# Side-chain changes in a minibinder against a dinitrogenase iron-molybdenum cofactor biosynthesis protein

The target is a dinitrogenase iron-molybdenum cofactor biosynthesis protein from Bacteroidota.

Target sequence: MEFIAAFSTDDGKTYVDKHSGDARFFDVYKISEKDAVFLKRIENTAPEEKKHADPEKAKGIGRLLRQEGVQVLVSKVFGPNVKRIKKQFVCIMMNDAAIAESLKKLQEKLPAIRAEWEAGEERNILNFKNKSL

Starting binder: SPRRQMAAIDRQISRLFARLHRMVADENMPPARMRAIIRRAQRLMRRYARLAKRVGPAARREAEDVLAGDADTVEYYEKFL

In silico complex, binder last:
Amino acid sequence: MEFIAAFSTDDGKTYVDKHSGDARFFDVYKISEKDAVFLKRIENTAPEEKKHADPEKAKGIGRLLRQEGVQVLVSKVFGPNVKRIKKQFVCIMMNDAAIAESLKKLQEKLPAIRAEWEAGEERNILNFKNKSL
Amino acid sequence: SPRRQMAAIDRQISRLFARLHRMVADENMPPARMRAIIRRAQRLMRRYARLAKRVGPAARREAEDVLAGDADTVEYYEKFL
């Protein structure tokens, strides 16, 4: 079991605090039971929002990610456009200090990711954040 | 002018949404404070809509798109309450 996952990041090591669609990059990994392998960095060329919850931004992000075979989008924060993004991708919230920590956790959560992938457009957003006090 | 007032209102709404974003991003989401910010944004959205009735058809269509995005954004943040 494996998935192609994109991580919203400005530096390749940590998550952005802004909405996922506003990240400079999407870093793409292949995540399997055995390992997690970096595949490439996608520069975010999606159109700038002209209004809040702009559908054209969501279309642009969808196109960028689908072209690279991405199935899973991982971010610390999603914005209002997530209602559109989640129809095409399994969306996962994570808040580990480093993306490298998240990779190990996702290897253990592949069955849950598979279940949401198979749910189709009505899938839920997965919340794998560490609880804060 | 109505267009100038609408632009000013849009900037105010954007600032309120930025505050809501920060609260969610920081996982510091006091419900009463979030409700107050949402209610203020909704009042501004109503003022914007009233002004939009006074502009030409092309500008009115653009205003309706802006308001639809604002409504989606309010709906999103209401899910955290």

All structures and binding outcomes described here are computational predictions, and none is a measurement.

## 1. Y76→R

With Y76→R in helix 3, predicted binding is greatly reduced. In the starting design, the first incumbent, this tyrosine hydrogen-bonds to the backbone of target F78 and lies against G79, P80 and V82. The variant has no reliable bound structure, suggesting that a flexible cation cannot replace the ring on this largely nonpolar patch.

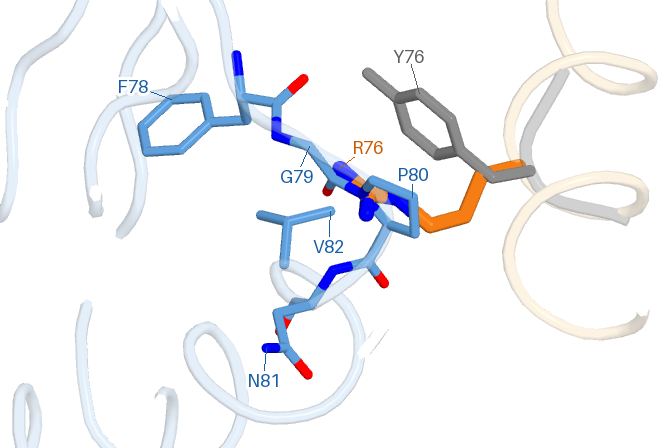
Y76→R overlaid on the incumbent's pose near target F78, G79, P80 and V82, with the old side chain gray, the new one orange and target residues blue. Dashes in these pictures mark polar contacts in a single prediction; a bond that most other predictions lack is treated as absent in the text.

## 2. Y77→H

Y77→H, also in helix 3, comes out far behind in the prediction. The tyrosine only grazes target H19, yet the histidine variant cannot be placed on the target with confidence. So marginal a contact does not explain the loss.

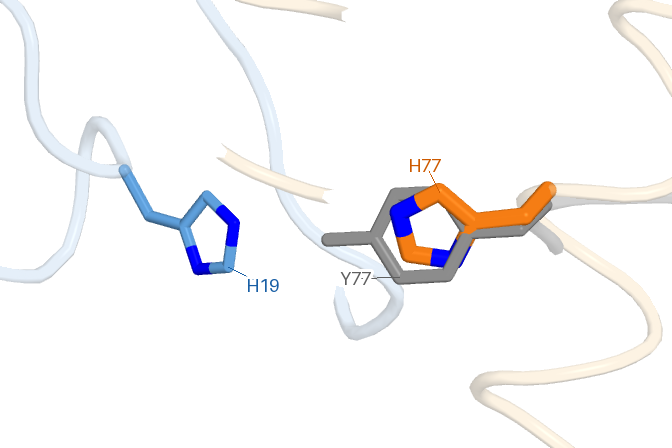
Y77→H overlaid on the incumbent's pose beside target H19.

## 3. F17→R

The design carrying F17→R in helix 1 is expected to be a much weaker binder. The phenylalanine rests against target H52, whereas arginine leaves the binding mode uncertain. An aromatic face probably suits that imidazole better than a charged chain does.

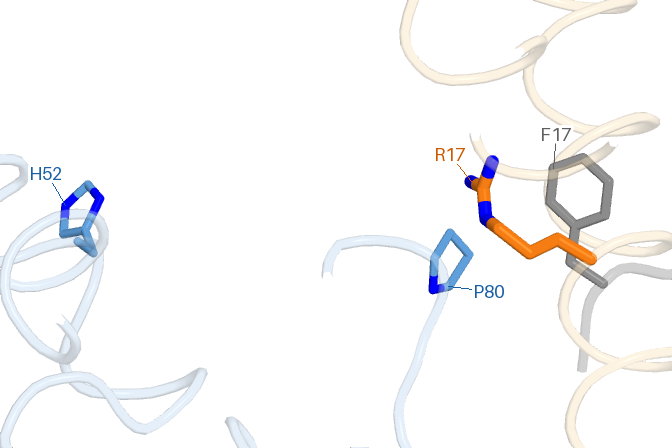
F17→R with target H52 and P80.

## 4. D72→L

D72→L in helix 3 is computed to be highly unfavorable. The aspartate forms salt bridges with target K83 and R84, and no dependable complex emerges with leucine. Leaving these two cations without their partner likely contributes.

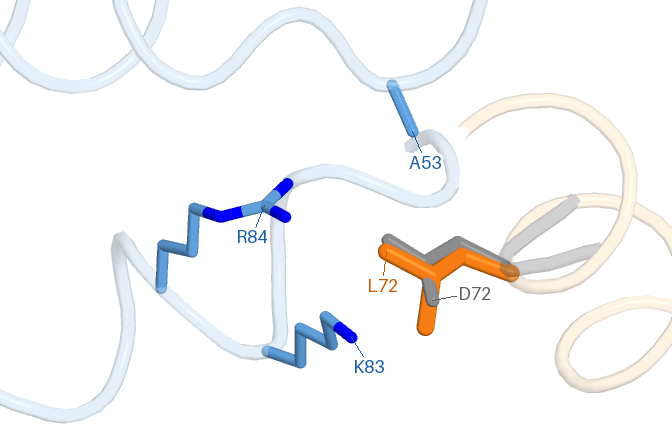
D72→L overlaid on the incumbent's pose near target A53, K83 and R84.

## 5. H21→N

Predicted binding falls sharply with H21→N in helix 1. The histidine hydrogen-bonds to target H19 and the backbone of target D17, while contacting K18, H19 and V77. Asparagine is also polar but gives no convincing placement, perhaps because it lacks the ring's reach and shape.

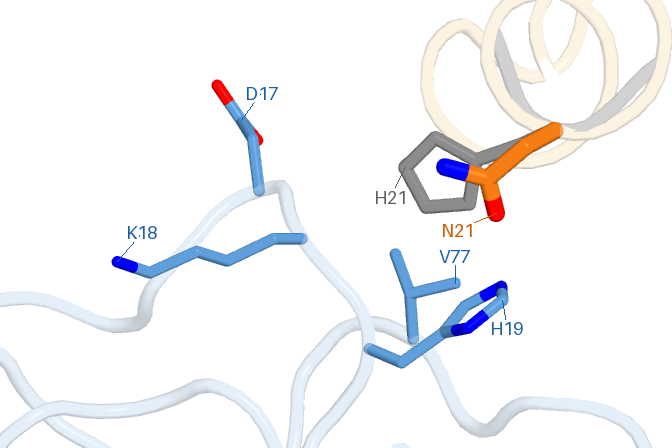
H21→N overlaid on the incumbent's pose among target D17, K18, H19 and V77.

## 6. D70→Y

D70→Y in helix 3 improves predicted binding, and this design becomes the incumbent. The aspartate scarcely reaches target H52, but the tyrosine sits against it, plausibly giving the imidazole a second aromatic neighbor alongside binder F17. Binder E75 also gains a salt bridge to target K83, which may supply part of the benefit.

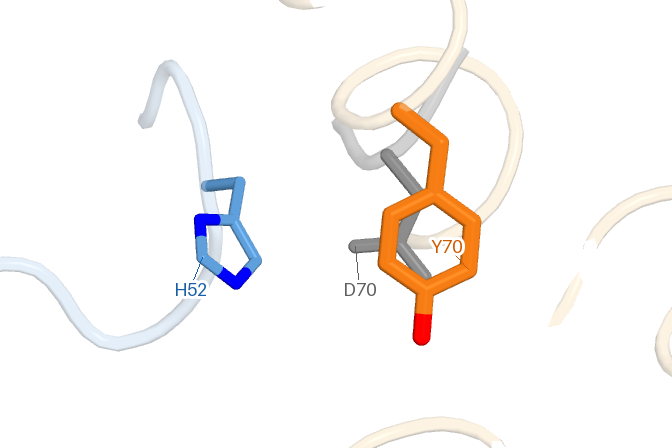
D70→Y beside target H52.

## 7. E27→I

E27→I, in the loop after helix 1, puts the design far behind in the prediction. The glutamate hydrogen-bonds to target N95 and pairs with K129. Isoleucine still touches K129 but can make neither polar interaction, and the bridge from binder E75 to target K83 disappears too. This site appears to need more than nonpolar contact.

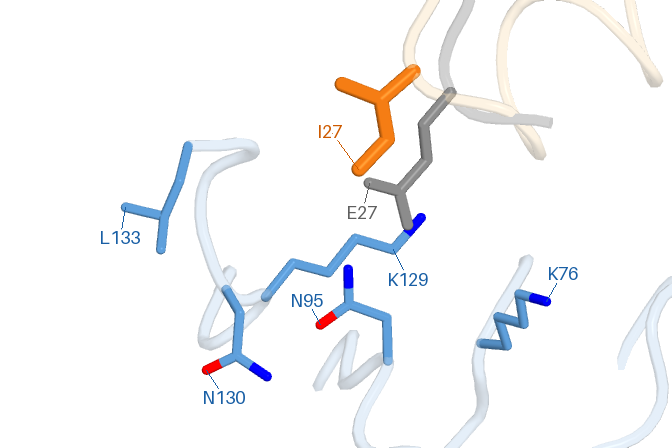
E27→I with target K76, N95 and K129.

## 8. V66→D

V66→D in helix 3 is computed to be unfavorable. The valine has no consistent target contact in the incumbent, and the aspartate merely brushes target K51. A nearby opposite charge yields no salt bridge here, and the contacts leave the decline unexplained.

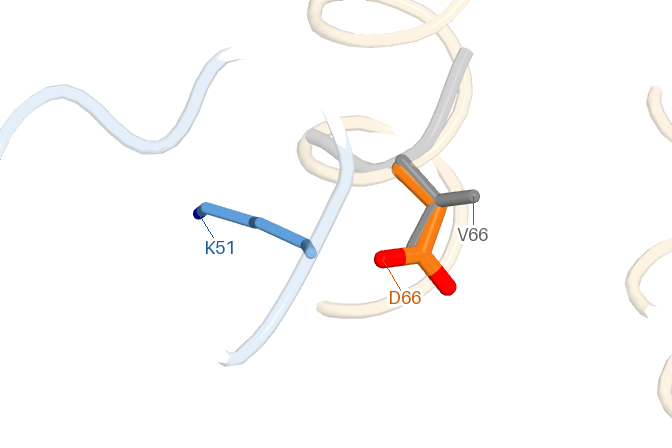
V66→D beside target K51.

## 9. D10→T

With D10→T in helix 1, the design is expected to be a far weaker binder. The aspartate makes only glancing contact with target H52, but the variant lacks a credible bound arrangement. The cause may lie within the binder, since β-branched threonine is generally a poor helix former.

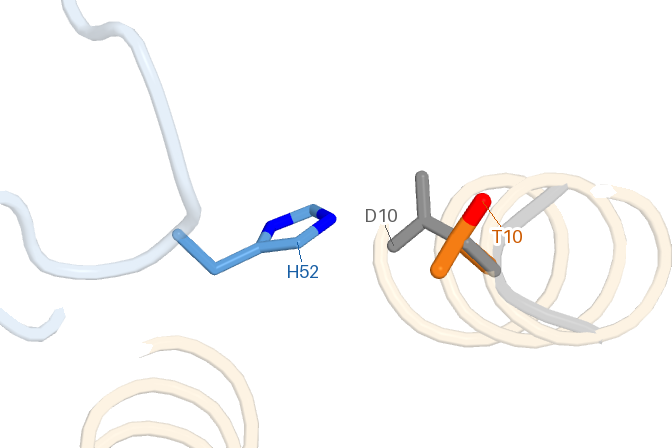
D10→T overlaid on the incumbent's pose near target H52.

## 10. R22→N

R22→N in helix 1 greatly reduces predicted binding. The arginine lies at the fringe of target D17, and with asparagine the complex is no longer well defined. Lost long-range attraction or a less stable helix could be responsible, but the contacts establish neither.

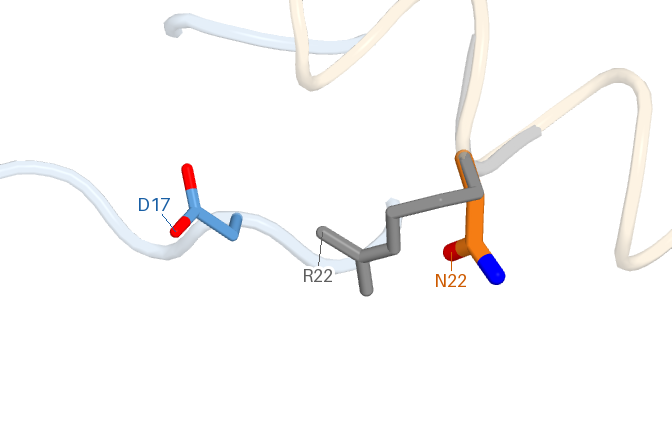
R22→N overlaid on the incumbent's pose near target D17.

## 11. S14→E

The prediction places S14→E in helix 1 far behind the incumbent. The serine hydrogen-bonds to target H52, and the glutamate variant has no trustworthy position on the target. A small, neutral hydroxyl seems to fit here better than a carboxylate.

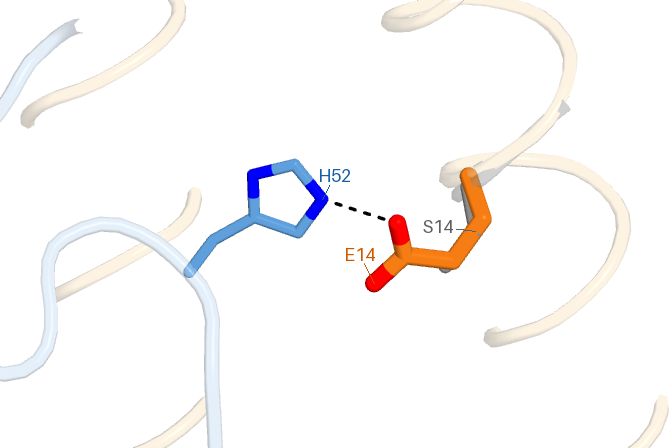
S14→E beside target H52.

## 12. Y76→F

Y76→F in helix 3 is computed to be strongly unfavorable. Phenylalanine keeps the ring that covers target G79, P80 and V82 but lacks the hydroxyl for bonding to the F78 backbone, and the binding mode becomes uncertain. Together with Y76→R, this suggests that the site needs both ring and hydroxyl.

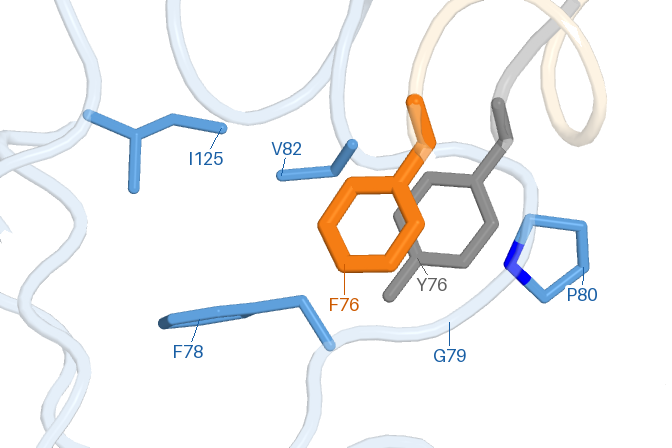
Y76→F with target F78, G79, P80 and V82.

## 13. S14→D

Predicted binding drops steeply with S14→D in helix 1. Like glutamate, aspartate replaces the serine that bonds to target H52 and yields no reliable complex. Shortening the acid does not help, so its charge, or any bulk beyond serine's, may be the obstacle.

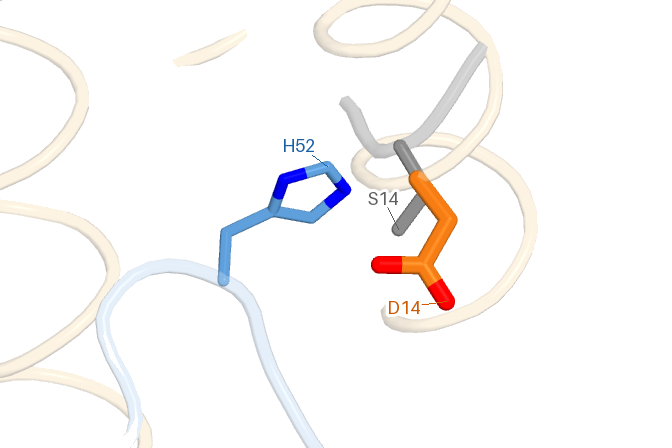
S14→D beside target H52.

## 14. E75→D

E75→D in helix 3 is expected to give a weaker binder. The glutamate forms a salt bridge with target K83, whereas the aspartate holds no lasting target contact. The charge is the same, so the missing methylene probably leaves the lysine out of reach.

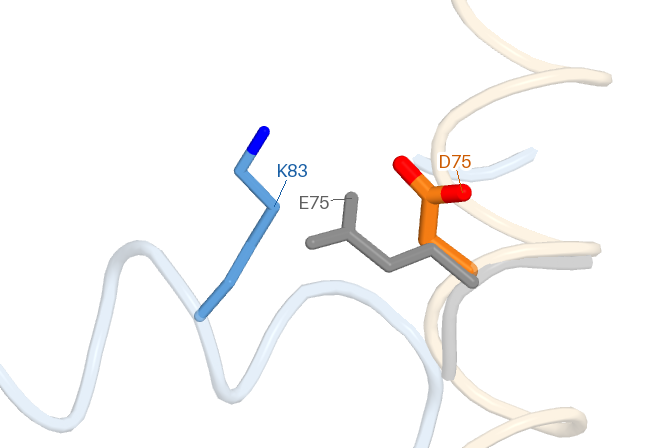
E75→D beside target K83.

## 15. V24→E

V24→E in helix 1 greatly improves predicted binding and joins Y70 in the new incumbent. The valine makes no persistent target contact, while the longer glutamate lies against target V77. Binder A25 now contacts target D17 and hydrogen-bonds through its backbone to target K76, and binder E27 settles against target N95. Binder Y76 loses its bond to the target F78 backbone but has one to the G79 backbone. As E24 forms no salt bridge, the gain may come from closer seating of the end of helix 1.

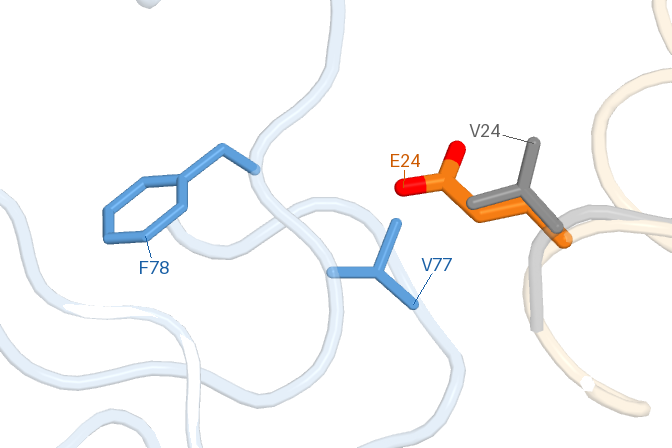
V24→E with target V77 and F78.

## 16. E27→R

The loop change E27→R comes out far behind in the prediction. In the incumbent, the glutamate touches target K76 and N95, hydrogen-bonds to N95 and forms a salt bridge with K129. Arginine gives no dependable placement, consistent with repulsion by the two lysines.

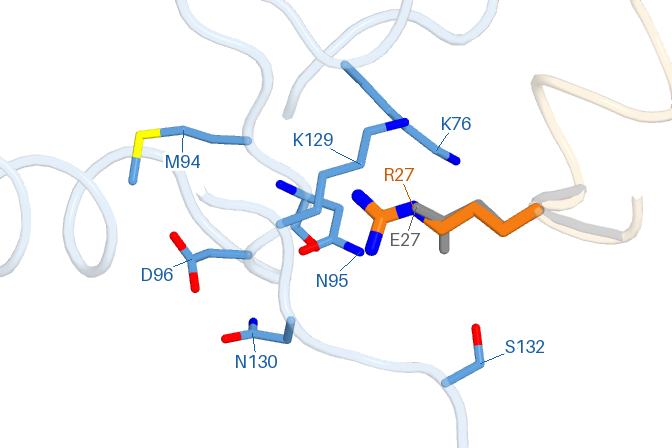
E27→R overlaid on the incumbent's pose near target K76, N95 and K129.

## 17. E27→L

Predicted binding is reduced by E27→L. Leucine trades the glutamate's interactions with target K76, N95 and K129 for contact with L133, and binder A25 loses its backbone bond to target K76. All three replacements tried at this loop position remove the carboxylate, which points to that group as the useful feature.

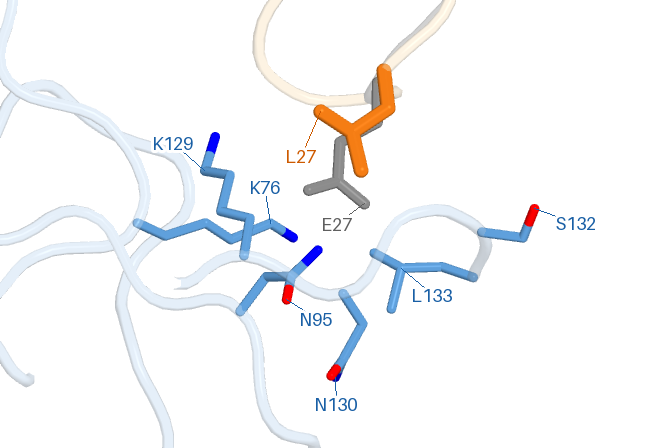
E27→L with target K76, N95, K129 and L133.

## 18. H21→Y

The design with H21→Y in helix 1 is expected to be a weaker binder. Tyrosine keeps contact with target H19 and adds a hydrogen bond to H52, but gives up the histidine's K18 contact and D17 backbone bond. The bridge from binder E75 to target K83 is also lost. Histidine seems better matched to this loop than either a larger ring or a smaller amide.

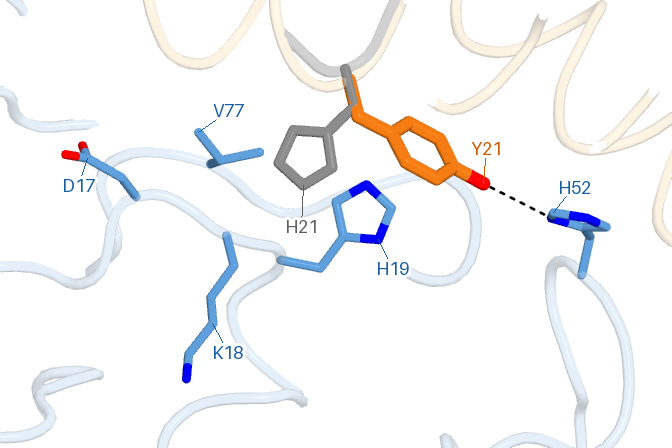
H21→Y among target D17, K18, H19 and H52.

## 19. D72→E

D72→E in helix 3 is computed to be very unfavorable. Both salt bridges, to target K83 and R84, survive, while the side chain's packing shifts from K83 to A53. Binder D65 even gains a bridge to target K51. These contacts do not account for the large loss, although the extra length may disturb the fit.

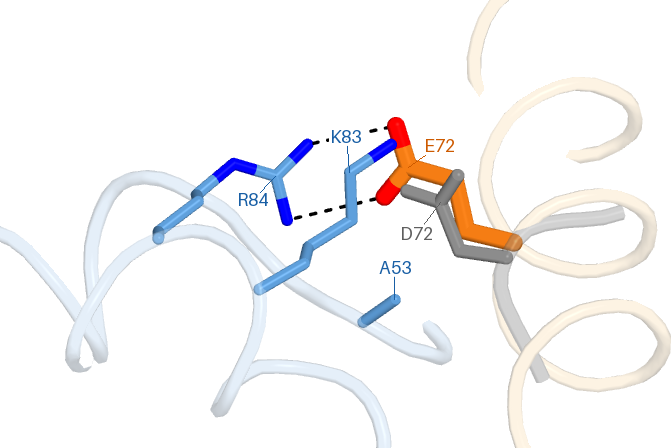
D72→E with target A53, K83 and R84.

## The resulting binder and what the target favors

The best design overall is design 15, which carries D70→Y and V24→E and is expected to be a much stronger binder than the starting sequence.

Final binder: SPRRQMAAIDRQISRLFARLHRMEADENMPPARMRAIIRRAQRLMRRYARLAKRVGPAARREAEDVLAGYADTVEYYEKFL

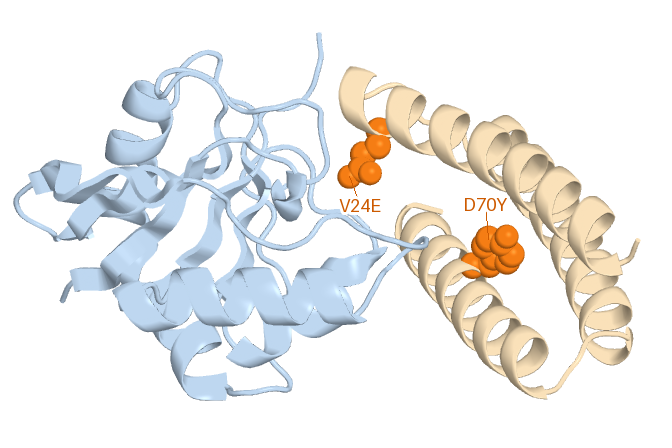
The final complex, with the target pale blue, the binder pale orange and side chains that differ from the start as orange spheres.

Around target H52, the predictions favor a small hydroxyl at binder S14 and aromatic rings at F17 and Y70. Binder H21 suits the target's D17–H19 loop, and binder E24 reaches target V77, with the neighboring binder A25 backbone bonded to target K76. Binder Y76 appears to need its ring for target G79, P80 and V82, and its hydroxyl for the adjacent backbone.

The target's basic patches favor acids of particular lengths: binder E27 for target K129 and nearby N95, binder D72 for target K83 and R84, and binder E75 for target K83.

The predictions argue against interchanging aspartate and glutamate at binder positions 72 and 75, placing hydrophobic residues at 27 or 72, putting arginine at 17, 27 or 76, and adding acids at 14 or 66. They also favor keeping binder D10, R22 and Y77, whose replacements are computed to be costly despite their minimal contact with the target.